# A nanobody against a DinB-like protein from Bacteroidota

The surface this nanobody covers is part helix and part loop. A histidine-rich helix lies beside a loop carrying tyrosines and basic residues, with further helical patches and a short aromatic loop nearby. The target is a DinB-like domain-containing protein from Bacteroidota, and the sequence may represent just one domain.

Target sequence: MTDQEQHIKKNLEVLRNELDQLFDFFENGLDYHKMVYEFWNAKDILGHITFWHESFARNISDLGKGIKPKPLKGKLSEVNIQSVETTKNESIASLIKRLKEAQATIEEFIFDDTIDLIPYKKGSRDYSRSEHLEVVSHHIHKHLTDISKKYGTTKE

Starting nanobody: QVQLVQSGGGLVQAGGSLRLSCAASVRFLFLDEMGWYRQAPGKQRELVADITHVPENPYADSGKGRFTISRDNAKNTVYLQMNRLKPEDTAVYYCHAGDGFSEDGSAWGQGTQVTVSS

Structure prediction before any mutation:
Amino acid sequence: MTDQEQHIKKNLEVLRNELDQLFDFFENGLDYHKMVYEFWNAKDILGHITFWHESFARNISDLGKGIKPKPLKGKLSEVNIQSVETTKNESIASLIKRLKEAQATIEEFIFDDTIDLIPYKKGSRDYSRSEHLEVVSHHIHKHLTDISKKYGTTKE
Amino acid sequence: QVQLVQSGGGLVQAGGSLRLSCAASVRFLFLDEMGWYRQAPGKQRELVADITHVPENPYADSGKGRFTISRDNAKNTVYLQMNRLKPEDTAVYYCHAGDGFSEDGSAWGQGTQVTVSS
């Protein structure tokens, strides 16, 4: 196993663990419309995470199939607003299903060594496979930390 | 929350040079849309240099040929090297980064005054 493959495997396990914690939180039958941030409740955050995870899955899948990816466009703040607006009417169950399907797609392609750099968003830097896993894991971890603070639990 | 702490700046004579620094509280891996802006008295804040699309330790053309943006990943620090300064470069300079963890997606440094005398 190469050093790169070892980093990918490690970062993938971290991501799986963050996702498992996220899924466990949303399976507890709580009030998920409680505000976590000024404009986002917990369910909005799930939609936001799902939206970005699907972008990662779509871009890596396109690269693995020899298709030029079409990463999300716009300023980061605008894309984040879109992430909640486009998922707002989805059920939690639908969002979790979409998120799991996106993760399965990522796992299908993440060990394909013909994939070098994966776009994040148009106008942003590209990431290696290992880096993209790390960024997404960190992103989910931060949201889980903020959710835990609001709901009175600490995941650390 | 990502914090951007700026340093450098000050008073310099026309033709001189200054190097501005911006230290981030997190690794640059987790930041996006990084750059420098400036705001002169009575004017709108404007983009000066953008490092978003360049690899580690790149030199980006600010469109003027006098300013160079770079970064040091070990120090989580972005630099703006300003050469051949002119009085019209006098402004407050702001470091900016996209923060994909917040709903507004943005972090700003506190601002650094640059004053270029004739």

All structures and binding changes here come from computation, and none has been measured in the lab. Numbering is sequential along each chain and follows no antibody scheme.

In the starting model, the binder's CDR1 reaches both the target's histidine-rich helix and its loop from Y120 to Y127. CDR2 sits against that same loop, while CDR3 meets the histidines and the aromatic loop around target F39. Every mutation is in the binder. Each variant is built on the best design so far and compared with it, and its mutations are kept only if it does better.

1. The first variant combines F30R and T52I. F30 in CDR1 rests against target E134, V135 and H138, and T52 in CDR2 against target S124. The predicted binding verdict is strongly unfavorable. The model can no longer place the binder reliably. Arginine may be a poor substitute for a ring lying over a valine, and isoleucine lacks threonine's hydroxyl, but either mutation could be responsible.

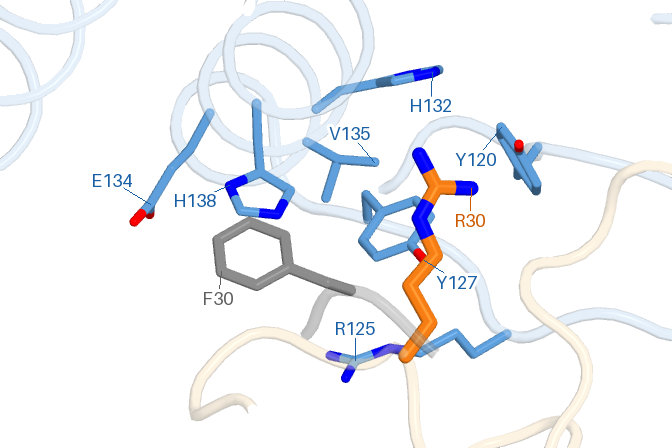
F30R near target E134, V135 and H138, with the variant laid onto the earlier pose and the old side chain in gray, the new one in orange and target residues in blue. Throughout, dashed lines are the polar contacts of just the one model drawn; the text follows the consensus of the predictions, so the two can differ.

2. F101Y and G105Y both fall in CDR3. F101 lies against target H138, H139 and K142, while G105 only grazes target L76 and N80. Modeling suggests that the binder loses much of its affinity. No dependable binding geometry emerges. A tyrosine in place of glycine could crowd the loop, though the added hydroxyl at 101 may also contribute.

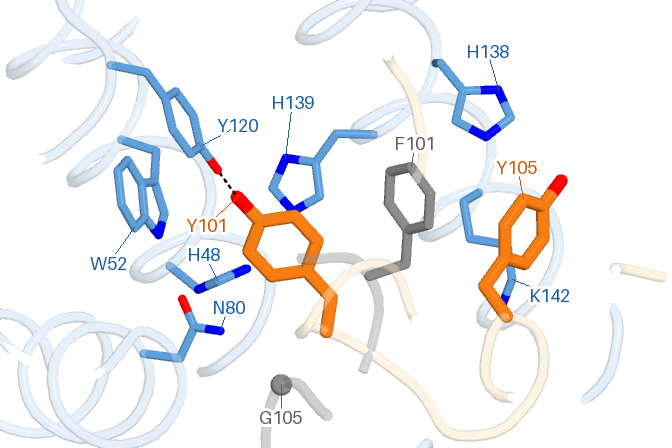
F101Y and G105Y, with target H48, W52, N80, H138, H139 and K142.

3. F101L, on its own, changes the side chain that meets target H138, H139 and K142. The binder carrying it forms a predicted interaction far weaker than that of the best design so far. Its placement becomes uncertain. Leucine is still hydrophobic, so the likely shortfall is the broad, flat face that an aromatic ring offers to histidines.

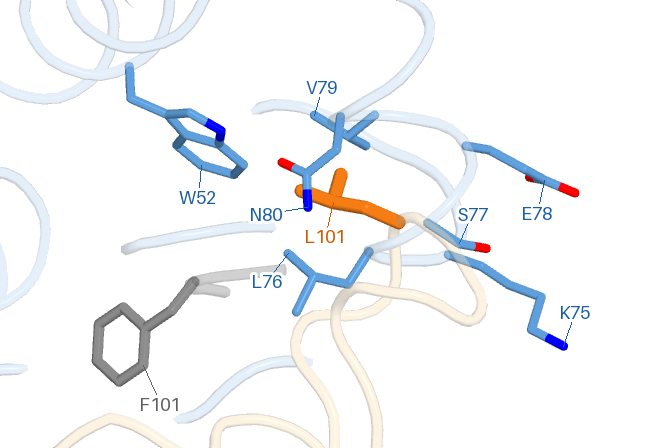
F101L laid onto the earlier pose, with target W52, L76, S77 and N80.

4. Next, L29K is paired with F101H. L29 nestles among target Y127, E131, E134 and V135, with a backbone hydrogen bond to Y127, and F101 leans on target H138, H139 and K142. The computed effect on binding is severely detrimental. The complex has no well-defined arrangement. Both mutations make a hydrophobic contact polar, which may cost more than lysine can recover from nearby glutamates, but their effects cannot be separated.

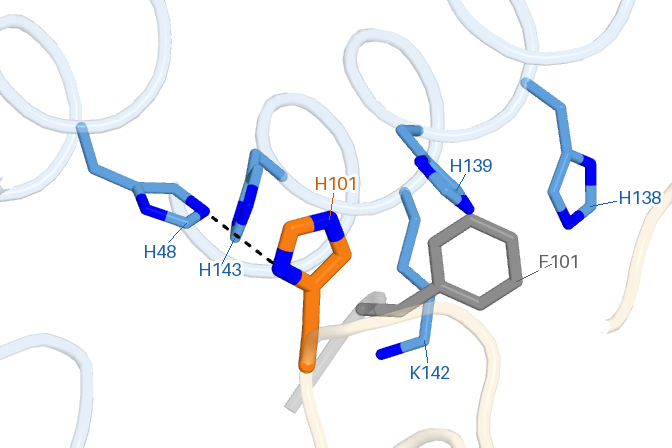
F101H beside target H48, H138, H139, K142 and H143.

5. D32Y replaces a CDR1 aspartate that touches target S124 and hydrogen bonds to it. The mutation is predicted to destabilize the complex greatly. The model finds no convincing way to dock this variant. Tyrosine is probably too bulky for a position so close to the target loop.

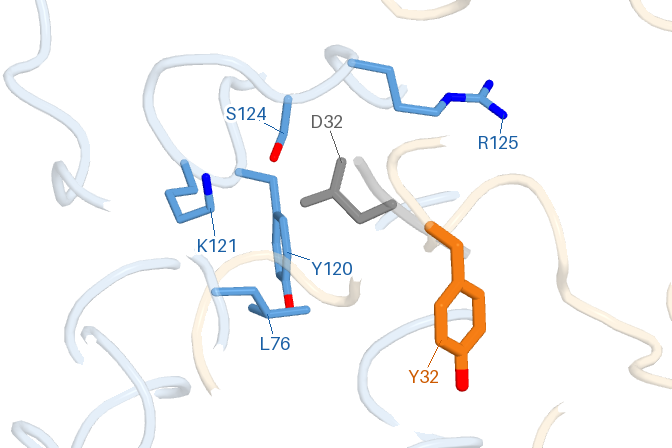
D32Y laid onto the earlier pose, near target Y120, K121, S124 and R125.

6. G100E gives a side chain to a CDR3 glycine that makes only glancing contact with target H48, L76, N80 and H139. Here the modeled verdict on binding is very unfavorable. There is no trustworthy pose to inspect. A glycine with so many neighbors probably has little room for a long side chain, especially one whose charge needs water or a partner.

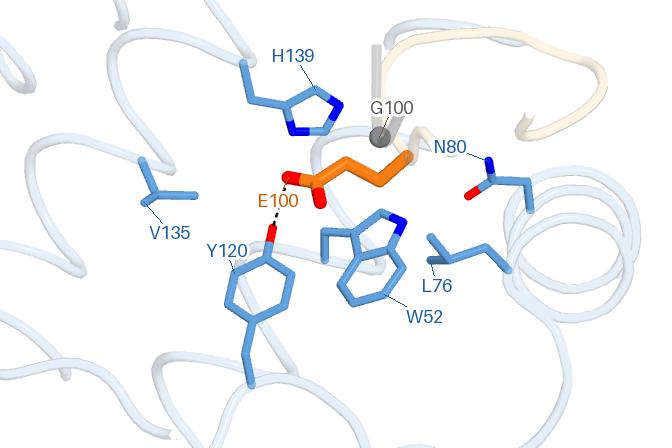
G100E among target W52, L76, N80, Y120, V135 and H139.

7. This variant carries R27W and D99S. R27 forms a salt bridge with target E134, and D99 brushes target L76. Modeling points to a large loss of affinity. The binder's position is left unresolved. Tryptophan cannot form that salt bridge, but losing D99 might equally disturb the shape of CDR3.

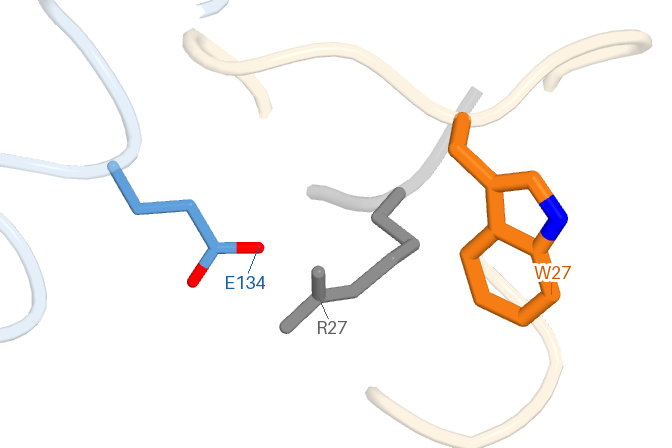
R27W laid onto the earlier pose, beside target E134.

8. L31I swaps a CDR1 leucine, in marginal contact with target Y127, for its isomer. The resulting interaction is expected to be much weaker than that of the best design so far. No reliable complex is obtained, and the contacts do not explain why. Branching closer to the backbone may alter the conformation of CDR1.

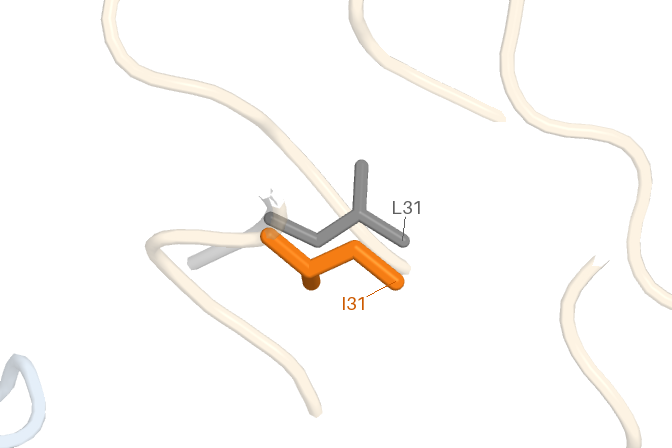
L31I, with no target residue close enough to be drawn.

9. H53D in CDR2 comes with D104I in CDR3. H53 sits against target G123 and hydrogen bonds to its backbone, whereas D104 scarcely reaches target S77. The predicted effect on binding is highly detrimental. The model fails to settle on a pose. Aspartate may not reproduce the histidine's hydrogen bond, or isoleucine may be ill suited to the interface edge.

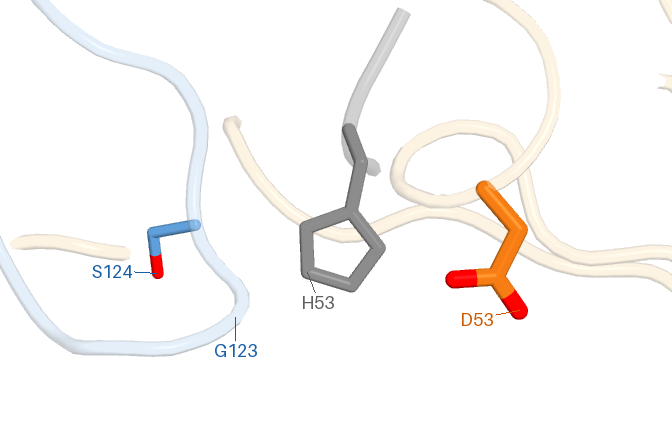
H53D laid onto the earlier pose, next to target G123 and S124.

10. R27K and D32S alter the binder's salt bridge to target E134 and its hydrogen bond to target S124, respectively. Together they are predicted to stabilize the complex, and this variant becomes the best design so far. K27 makes no persistent contact in this model, while S32 touches target Y120 and forms a main-chain hydrogen bond with the backbone of target R125. Binder E33 now touches and hydrogen bonds to target S124, and binder T52 reaches target R125, although F101 leaves target H138 and K142. The smaller serine plausibly lets the two backbones approach, but neither mutation is tested alone.

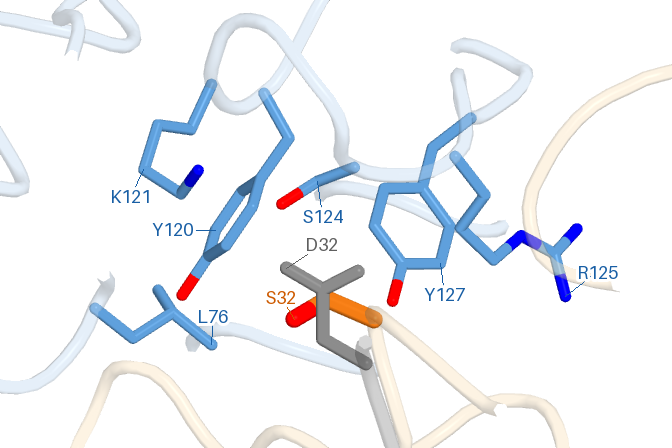
D32S with target Y120, K121, S124, R125 and Y127.

11. On this new background come S32F and D104N. S32 meets target Y120 and the backbone of R125, and D104 lightly touches target S77. The computed binding verdict is sharply unfavorable. The docking becomes unreliable. Crowding at 32 would fit the earlier tyrosine result, though D104N may share the blame.

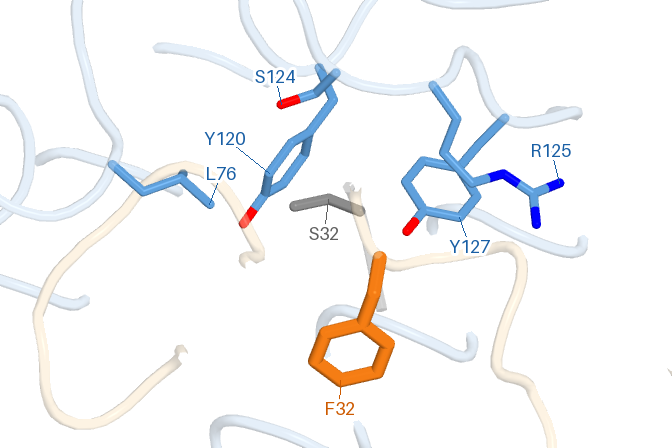
S32F laid onto the earlier pose, near target Y120, S124, R125 and Y127.

12. G98K is combined with F101Y. G98 skims target L76, while F101 now lies against target W52, Y120 and H139, with backbone hydrogen bonds to target H48 and H143. Modeling suggests a steep drop in affinity. K98 finds no lasting partner. Y101 adds target V135 and V136 but loses the bond to H143. Meanwhile binder S32 loses its backbone bond to target R125, and binder E33 loses target L76 and its salt bridge to K121. A change in CDR3 thus seems to loosen CDR1, though which mutation does so is unclear.

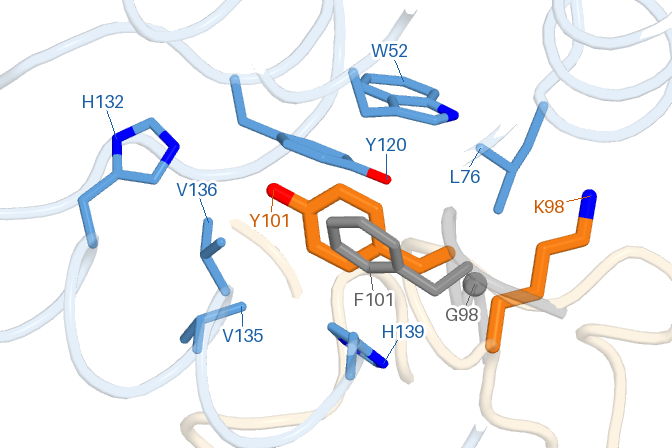
F101Y and G98K, with target W52, L76, Y120, V135, V136 and H139.

13. G100A adds a methyl group to a glycine whose backbone now hydrogen bonds to target W52 and N80. The binder's predicted interaction is stronger than that of the best design so far, so G100A joins R27K and D32S. A100 tucks against target W52 and Y120, keeping the bond to N80 but not the one to W52. Neighboring F101 gives up target W52 and its backbone bond to H48. The methyl probably fills a small aromatic-lined space that cannot accommodate glutamate, and it may also stiffen the loop.

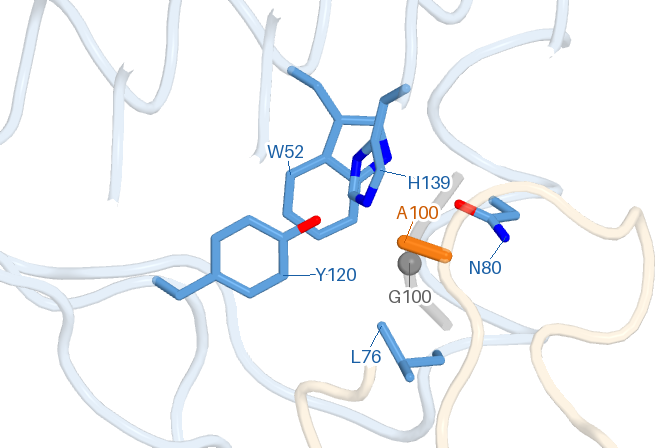
G100A among target W52, L76, N80, Y120 and H139.

14. E33L removes a glutamate that touches target L76, G123 and S124, hydrogen bonds to S124 and forms a salt bridge with K121. The modeled effect on binding is heavily detrimental. No credible pose remains. Leucine could in principle keep the contact with target L76, so the loss of the carboxylate's polar interactions is the likely cause.

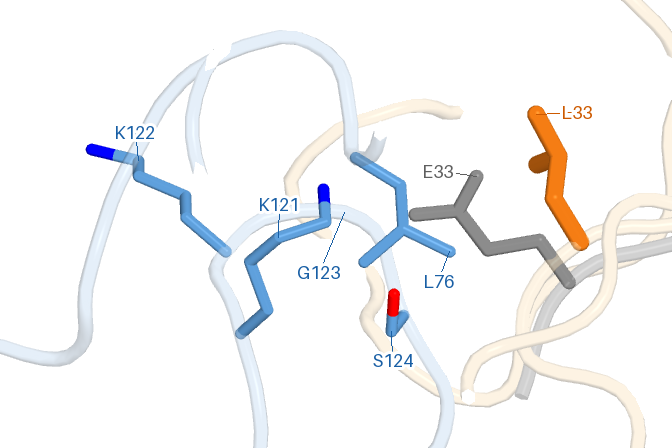
E33L beside target L76, K121, G123 and S124.

15. F101W enlarges a ring that, in the current best design, rests on target H138 and H139. It leaves the predicted stability of the complex essentially unchanged and is not carried forward. W101 keeps both histidines, extends to target K142 and H143, and hydrogen bonds to H143 through its backbone. The site appears to accept a larger aromatic face, but the additional contacts bring no evident gain.

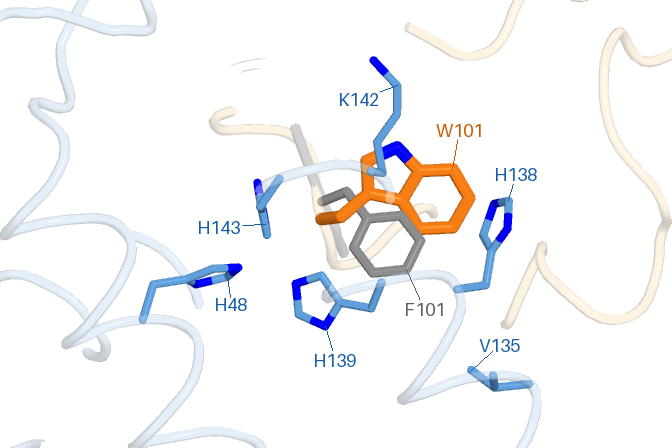
F101W with target H138, H139, K142 and H143.

16. S32Y, alone, replaces the serine that touches target Y120 and pairs with the backbone of R125. The predicted verdict on binding is decidedly unfavorable. The binder has no clear seat on the target. Every aromatic substitution tried at 32 has now fared badly, which suggests that the close backbone approach needs a small side chain.

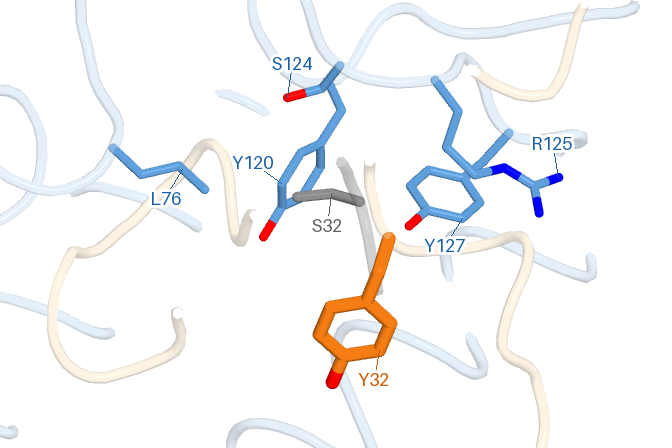
S32Y laid onto the earlier pose, near target Y120, S124, R125 and Y127.

17. E103G removes a side chain that runs along target Y37, E38, F39 and W40. It hydrogen bonds to the backbone of F39 and W40, despite lying near the like charge of E38. Modeling suggests that the binder loses a great deal of affinity. G103 retains only a faint contact with target W40. Binder S32 loses its bond to target R125, and binder E33 shifts from target G123 and its hydrogen bond with S124 to a bond with the backbone of L76. Binder H53 regains target G123. Lost contacts and a more flexible CDR3 may together let the binder slip.

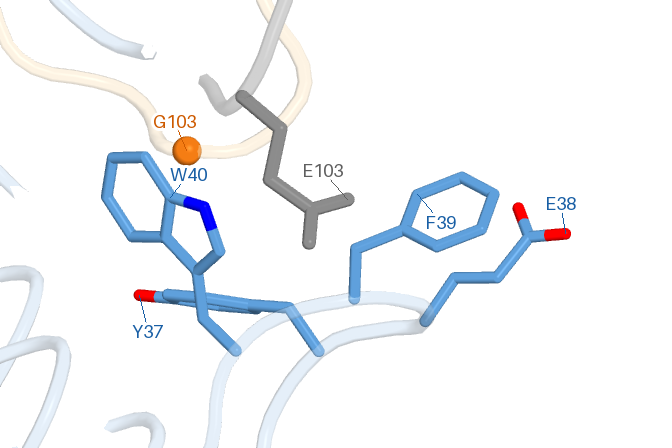
E103G beside target Y37, E38, F39 and W40.

18. S102Y is paired with E103P. The backbone of S102 hydrogen bonds to target N80, and E103 spans the target loop from Y37 to W40. The predicted interaction roughly matches that of the best design so far, which stays in place. Y102 preserves the bond to N80, while P103 simply rests against target W40. The glutamate is therefore dispensable in this combination. Proline may provide rigidity and contact that glycine cannot, or the tyrosine may compensate.

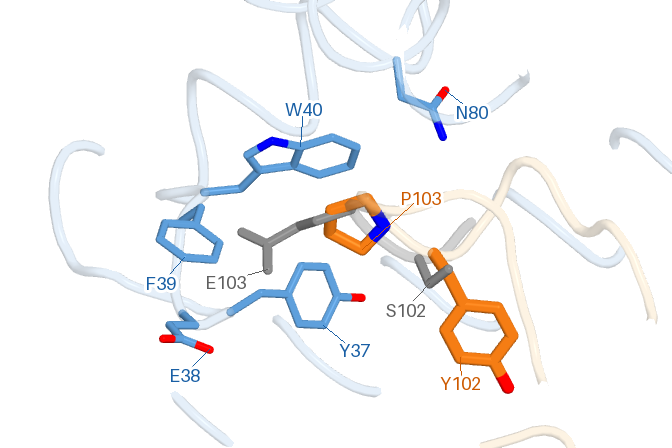
E103P and S102Y, with target Y37, E38, F39, W40 and N80.

The best design overall is variant 13, carrying R27K, D32S and G100A. It is predicted to bind far better than the starting nanobody, although confidence in its modeled interface is only moderate. In this model, binder K27 does form a salt bridge with target E134.

Final nanobody: QVQLVQSGGGLVQAGGSLRLSCAASVKFLFLSEMGWYRQAPGKQRELVADITHVPENPYADSGKGRFTISRDNAKNTVYLQMNRLKPEDTAVYYCHAGDAFSEDGSAWGQGTQVTVSS

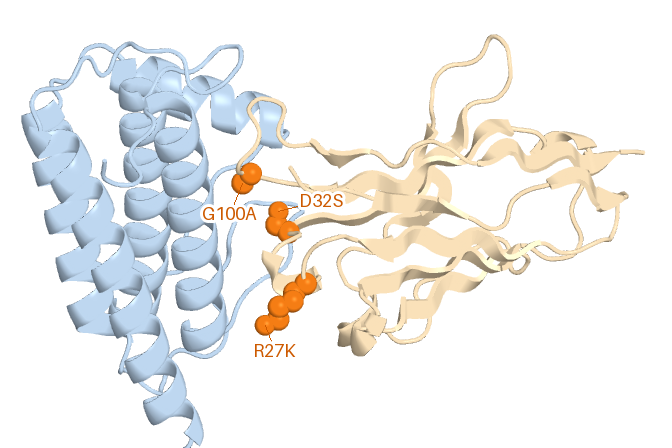
The whole final complex, with the target in pale blue, the binder in pale orange and the side chains that differ from the start as orange spheres.

For this target, the predictions favor a close fit with small side chains at the tight spots. Binder position 32 does best with serine, which lets its backbone pair with target R125, and position 100 with alanine against target W52 and Y120. Beside them, position 33 favors a glutamate for target K121 and S124. Position 101 favors phenylalanine or tryptophan against target H138 and H139. Position 103 suits glutamate along the target's aromatic loop, with proline tolerated alongside Y102.

The models also retain a positive charge at binder position 27 for target E134, hydrophobic L29 and F30 over target V135, and T52 against target S124 and R125. These preferences are less certain, because the positions were only changed in pairs. The predictions argue against aromatic bulk at 32, leucine at 33 or 101, glutamate at 100, glycine at 103, and even the seemingly mild exchange of leucine for isoleucine at 31.